Researcher: The target is a Rieske domain-containing protein from Sphingomonadaceae, and the binder is a nanobody.

Target sequence: MKNEDRIEVAKLAELAAGESRAFCVRRQPILVCNSGGKIYAVANECSHAFQALEAGRIGAGWIACPAHGTRFDLATGEPLNPPAVENIATFPVEIENGRIFVDVSSIA

Starting nanobody: EVQLVESGGGLVQPGGSLRLSCAASGFTRIIEDMAWFRQAPGKEREFVAESDRDGNTFYGASVVGRFTMSRDDSKNTVYLQMNSLRAEDTAVYYCAAITRLSPRAIDVYWGQGTLVTVSS

Modelled complex:
Amino acid sequence: MKNEDRIEVAKLAELAAGESRAFCVRRQPILVCNSGGKIYAVANECSHAFQALEAGRIGAGWIACPAHGTRFDLATGEPLNPPAVENIATFPVEIENGRIFVDVSSIA
Amino acid sequence: EVQLVESGGGLVQPGGSLRLSCAASGFTRIIEDMAWFRQAPGKEREFVAESDRDGNTFYGASVVGRFTMSRDDSKNTVYLQMNSLRAEDTAVYYCAAITRLSPRAIDVYWGQGTLVTVSS
Repeated sequence: MKNEDRIEVAKLAELAAGESRAFCVRRQPILVCNSGGKIYAVANECSHAFQALEAGRIGAGWIACPAHGTRFDLATGEPLNPPAVENIATFPVEIENGRIFVDVSSIA
Repeated sequence: EVQLVESGGGLVQPGGSLRLSCAASGFTRIIEDMAWFRQAPGKEREFVAESDRDGNTFYGASVVGRFTMSRDDSKNTVYLQMNSLRAEDTAVYYCAAITRLSPRAIDVYWGQGTLVTVSS
């Protein structure tokens, strides 16, 4: 992960299971999620309706879009049910010294 | 089943020392980092110390120079040696294990905590 593409987004102690934190990096909305102790980073936008995902329920490995209920797999970005049919972006994550970093190299 | 068990907490006078232990068991993945956090009454949980896979250690500013983290790989256990203890070090101390599921997913495990009370 290049230093300039490595963005601190949260402290691990501040992101409890079932919680998420929203950020905007390089004009990309990003959501960092804690699903049962597992840390993921995804685009904070449903691929169907462009609704922010941050209000959605987090379950075991998924987040539900609050607009129409599509669940997205947090590891792959894949929609698990209709109406969304396209993946949302996912981003590499790293934890260092109790801080959560996201690799935003994929964002121009 | 994955377990992290902290031990070694107790009551100690200011200026005293304690050694905390955290024994890890049941992990099927390599633990990338072991860390200590603490939570004082009415405060947010804060980072205390971390040891990575290469043995590098890192400390929070409030404890640097007083606390030393070490590990015993033969016992899959990490230790926190706490010297020159102060009343403000009173907290529940939590062990955490950080494992990697994939480049895009990290799994964090927490212990139950061990209470350290620094009081006259």

How does it sit?

Modeller: All structures and changes in binding here are predicted, not measured. Numbering runs sequentially along each chain, without an antibody scheme. CDR3 lies across the target's strands at K38–Y40 and V93–I95, forming backbone hydrogen bonds from P103, I106 and V108 to target V93, I39 and G37, respectively. Framework residues F37, R45 and W110 cover the target's helix at L12 and A13, while F47 and CDR2 meet its N97 loop.

Researcher: The first candidate combines L101T, R104Y and A105G in CDR3. L101 rests on target K38, A105 on Y40, and R104 on T90, F91 and P92, with a hydrogen bond to T90. Better, worse or a tie?

Modeller: Far worse, with no reliable pose predicted. Smaller residues at 101 and 105 may weaken packing, but the three effects cannot be separated.

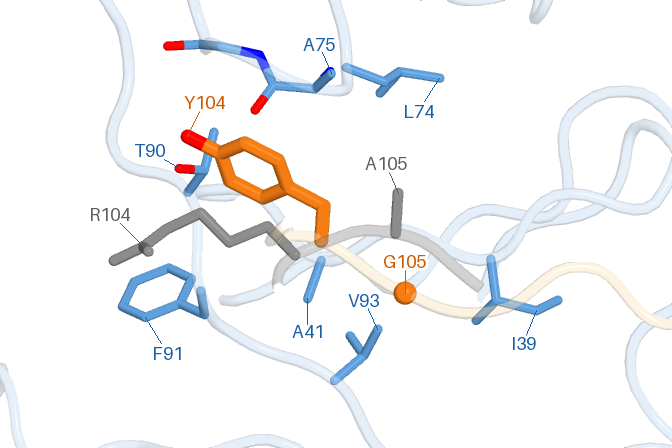
R104Y and A105G are overlaid on the earlier pose near target T90, F91 and V93, with old side chains gray, new ones orange and target residues blue. Each close-up shows one of several predicted models, with close polar atoms joined by dashes; only those that persist from model to model count as bonds in the text.

Researcher: Next come R100Y and L101K. R100 hydrogen-bonds to the backbone of target V93, and L101 touches K38. What happens to binding?

Modeller: Predicted binding is greatly reduced, and the placement becomes uncertain. Tyrosine may not reproduce arginine's hydrogen bond, and lysine would put a positive charge beside target K38.

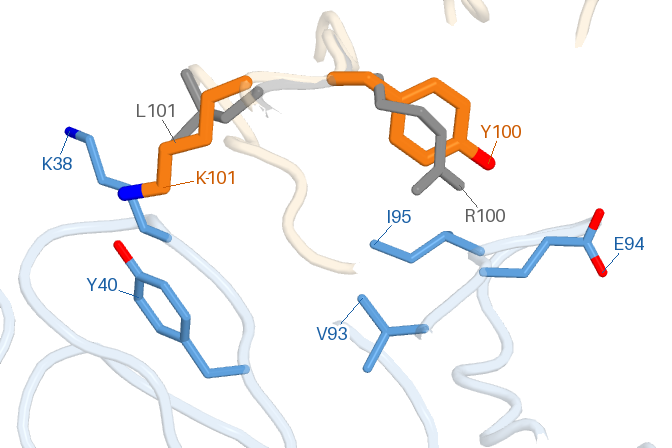
R100Y and L101K are overlaid on the earlier pose near target K38, Y40 and V93.

Researcher: Take L101V alone, changing the leucine against target K38. Does it bind any worse than the working design?

Modeller: Yes, far worse in the prediction, with no dependable pose. Valine is also hydrophobic, but shorter and branched nearer the backbone, so leucine's reach and shape probably matter. The change at 101 could also account for both earlier losses.

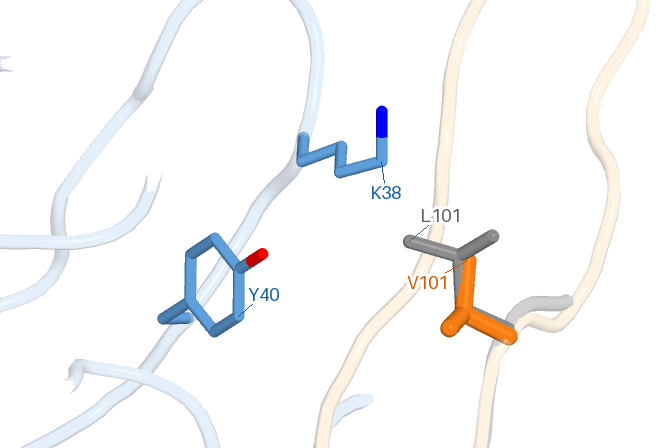
L101V is shown with target K38 and Y40.

Researcher: Now R104Y, I106V and D107V. R104 meets target T90–P92, I106's side chain lies against V93, E94 and I95, and D107 forms a salt bridge with K38. Gain, loss or neutral?

Modeller: A large predicted loss, without a trustworthy pose. The salt bridge cannot form, and adjacent valines might constrain the loop, but no single cause is isolated.

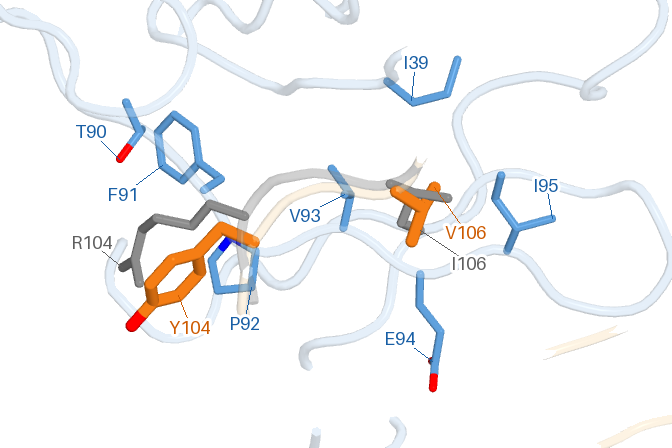
I106V and R104Y are overlaid on the earlier pose near target I39 and T90–I95.

Researcher: F58S replaces a CDR2 phenylalanine lying against target N97. Does it help, hurt or do neither?

Modeller: It helps predicted binding. S58 hydrogen-bonds to target N97, whose polar amide probably suits a small hydroxyl better than an aromatic ring. F58S joins the working design.

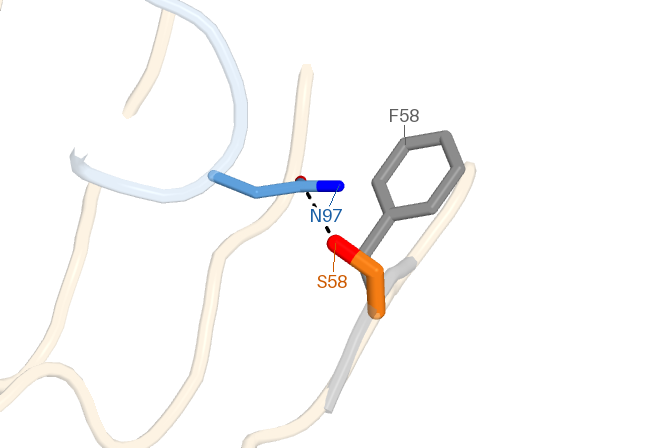
F58S is shown with target N97.

Researcher: Then S58N with I106Y. S58 has that hydrogen bond to target N97, and I106 contacts V93–I95. Better, worse or level?

Modeller: The prediction is far worse, and no pose is convincing. Tyrosine may be too bulky against the target's strand, though asparagine could also disturb the bond to N97.

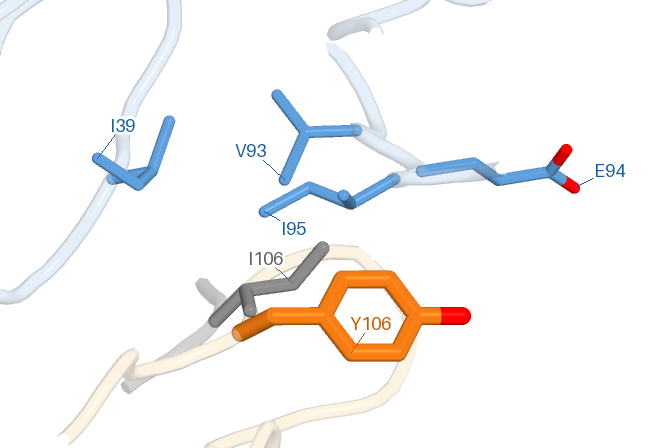
I106Y is overlaid on the earlier pose near target I39 and V93–I95.

Researcher: R104F replaces the arginine that hydrogen-bonds to target T90 and leans on F91 and P92. What is the consequence for binding?

Modeller: Predicted binding is essentially unaltered. F104 lies against all three residues without the hydrogen bond, so ring packing seems to compensate, and positive charge looks dispensable. The working design keeps R104.

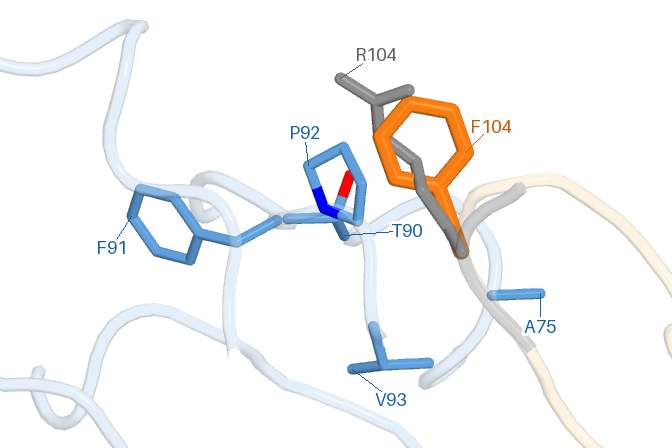
R104F is shown with target T90, F91 and P92.

Researcher: Consider R104H, I106A and D107G, whose current residues meet target T90–P92, V93–I95 and K38, respectively. Is binding any worse?

Modeller: No, it is predicted to be about the same, so none is kept. H104 covers target T90–P92 and hydrogen-bonds to T90. A106 retains the backbone bond to I39 but packs only against I95, and G107 just grazes G37. The salt bridge and some bulk at 106 appear expendable, at least in this combination.

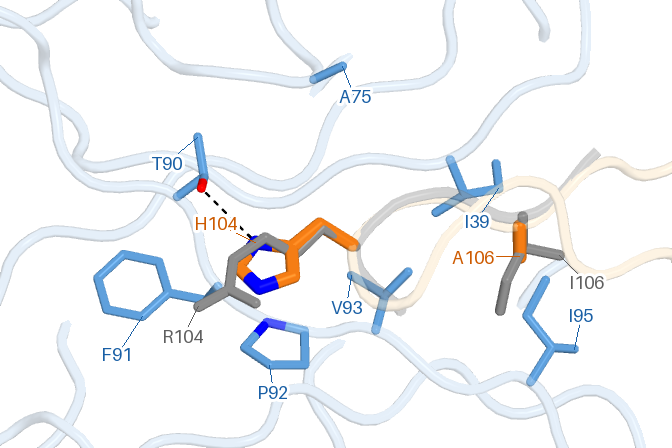
R104H and I106A are shown with target I39, T90–P92 and I95.

Researcher: What about S58G, R100P and I106T? S58 bonds to target N97, R100 to the V93 backbone, and I106 rests on V93–I95. Gain, loss or neutral?

Modeller: A heavy predicted loss, with no settled placement. Glycine and proline lack the hydrogen-bonding side chains, proline restricts the loop, and threonine brings a hydroxyl to a largely hydrophobic contact. Any could contribute.

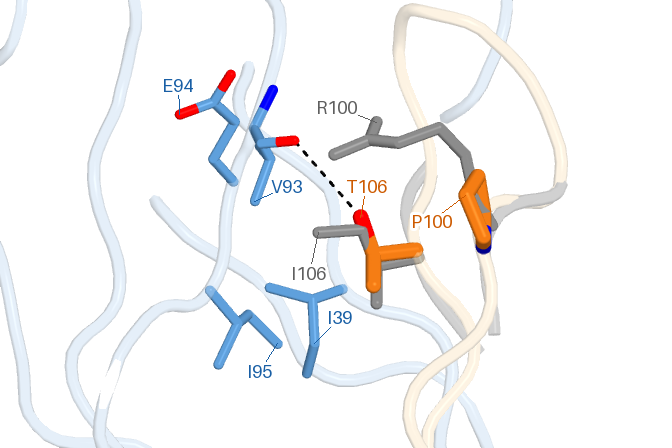
I106T and R100P are overlaid near target I39 and V93–I95.

Researcher: I106E alone changes the isoleucine beside target V93, E94 and I95. How does it rate?

Modeller: It hurts predicted binding badly, leaving no reliable pose. A carboxylate is probably costly to bury against target V93 and I95, and E94 may repel it.

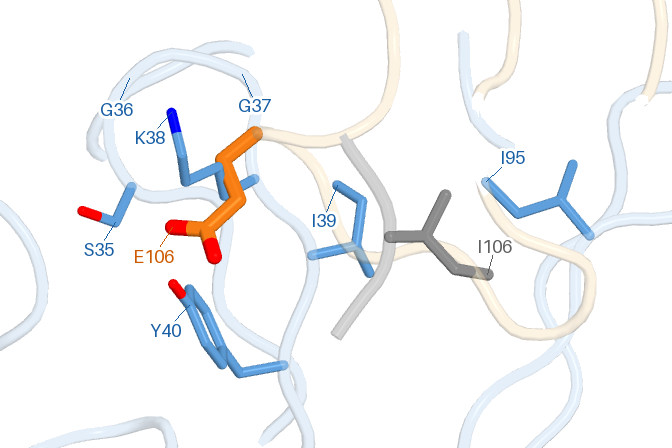
I106E is overlaid on the earlier pose near target G37–Y40 and I95.

Researcher: R104K comes with I106F. R104 again starts against target T90–P92, and I106 against V93–I95. Better, worse or tied?

Modeller: Far worse, and the predicted placement is unreliable. Like the I106Y candidate, this suggests too little room for a ring at 106, although both include a second substitution. Lysine also lacks the flat end that arginine presents at 104.

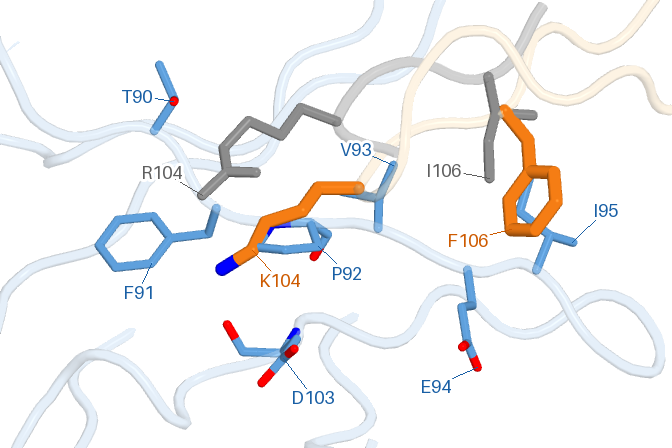
I106F and R104K are overlaid on the earlier pose near target T90–I95.

Researcher: Now I30P and I98A. In CDR1, I30 has no consistent target contact, while I98 in CDR3 touches target I95. How does binding respond?

Modeller: It is predicted to fall sharply, with no credible pose. Alanine may leave a gap beside target I95, but an effect of proline on CDR1 cannot be excluded.

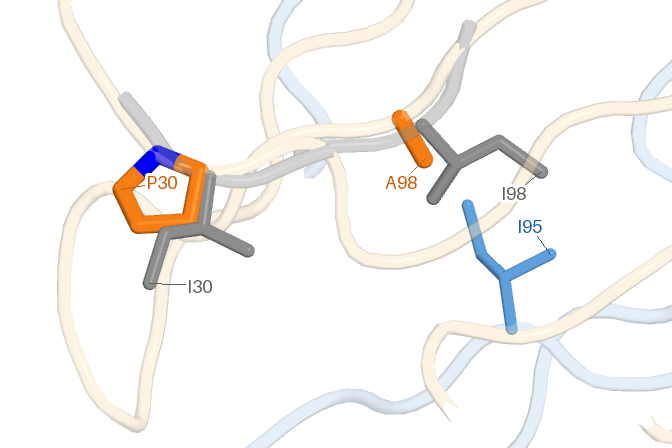
I98A and I30P are shown with target I95.

Researcher: R104Y is paired with D107M. R104 bonds to target T90 beside F91 and P92, and D107 pairs with K38. Is this any worse than the working design?

Modeller: No, it is predicted to bind better, and both are carried forward. Y104 lies across target T90–P92, and M107 against G37 and K38. Methionine may gain more from lysine's hydrocarbon stem than aspartate did from its charge, though neither substitution earns the credit alone. Evidently Y104 can be accommodated, despite appearing in two earlier losses.

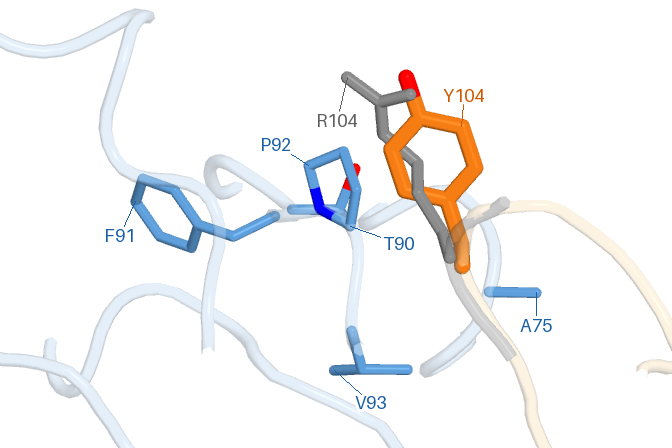
R104Y is shown with target T90, F91 and P92.

Researcher: Next are I30P, N56D and I106V. Neither I30 nor CDR2's N56 contacts the target steadily, while I106 meets V93–I95. Gain, loss or neutral?

Modeller: A predicted gain, and all three enter the working design. V106 keeps the backbone bond to target I39 and packs against V93 and I95, but no longer E94. P30 and D56 make no lasting contact, so the contacts don't explain the gain. Since P30 and V106 are tolerated here, suspicion for their earlier losses shifts toward I98A and D107V, though the backgrounds differ.

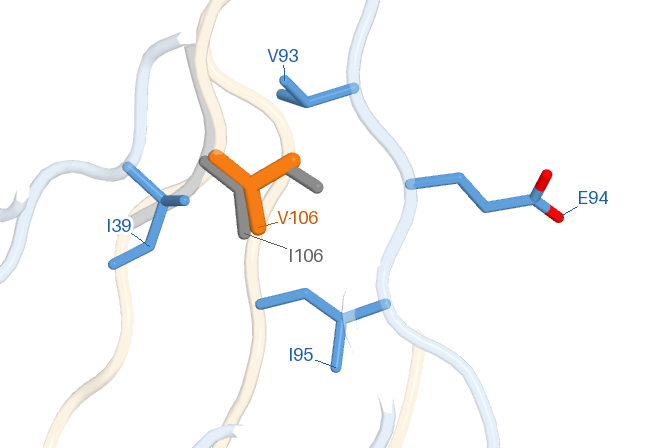
I106V is shown with target I39 and V93–I95.

Researcher: Take D33R, I98T and Y104Q. D33 in CDR1 only brushes target I95, I98 presses against it, and Y104 covers T90–P92. Helpful, harmful or neutral?

Modeller: Very harmful to predicted binding, with no dependable pose. Losing the hydrophobic isoleucine, losing the ring or adding a bulky positive charge could each be responsible.

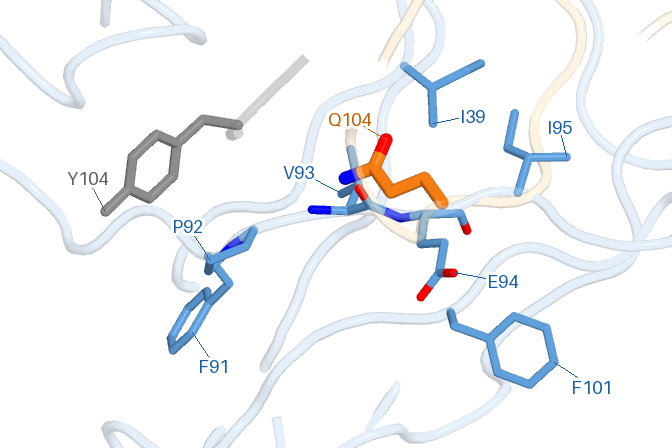
Y104Q is overlaid on the earlier pose near target F91, P92 and V93.

Researcher: V108H changes a valine that touches target L12 and shares a backbone hydrogen bond with G37. Better, worse or a tie?

Modeller: Far worse by prediction, with no convincing placement. The larger, polar ring probably fits poorly against target L12 and may pull the backbone away from G37.

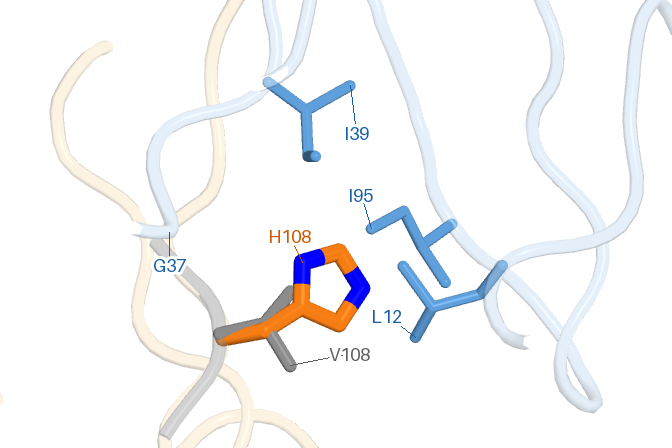
V108H is overlaid on the earlier pose near target L12, G37, I39 and I95.

Researcher: Which design comes out best overall?

Modeller: The one carrying I30P, N56D, F58S, R104Y, I106V and D107M. It is predicted to bind far better than the start, although confidence in its interface is only moderate, and framework E44 sits near the like-charged target E14.

Final nanobody: EVQLVESGGGLVQPGGSLRLSCAASGFTRPIEDMAWFRQAPGKEREFVAESDRDGDTSYGASVVGRFTMSRDDSKNTVYLQMNSLRAEDTAVYYCAAITRLSPYAVMVYWGQGTLVTVSS

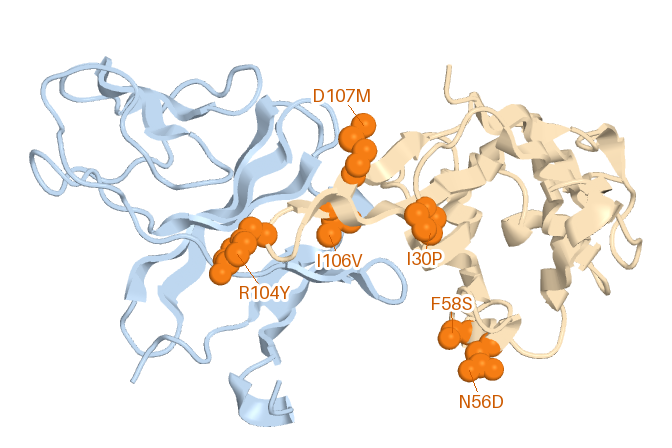
The whole final complex shows the target in pale blue, the binder in pale orange and the changed side chains as orange spheres.

Researcher: What does this target want from a binder?

Modeller: The predictions favor a CDR3 that keeps its backbone bonds to target G37, I39 and V93, supported by framework packing over L12 and A13. Around those bonds they favor closely fitting hydrophobic side chains: leucine at binder 101 against target K38, valine or isoleucine at 106 against V93 and I95, and valine at 108 against L12. Binder I98 and R100 look worth keeping, though they change only in combinations.

Target T90–P92 accepts a flat side chain at binder 104, and tyrosine there with methionine at 107 is preferred to the original charged residues. Target N97 favors serine at binder 58 over phenylalanine. The predictions argue against shortening L101, placing histidine at 108 or putting a negative charge at 106, and, less certainly, against an aromatic ring at 106.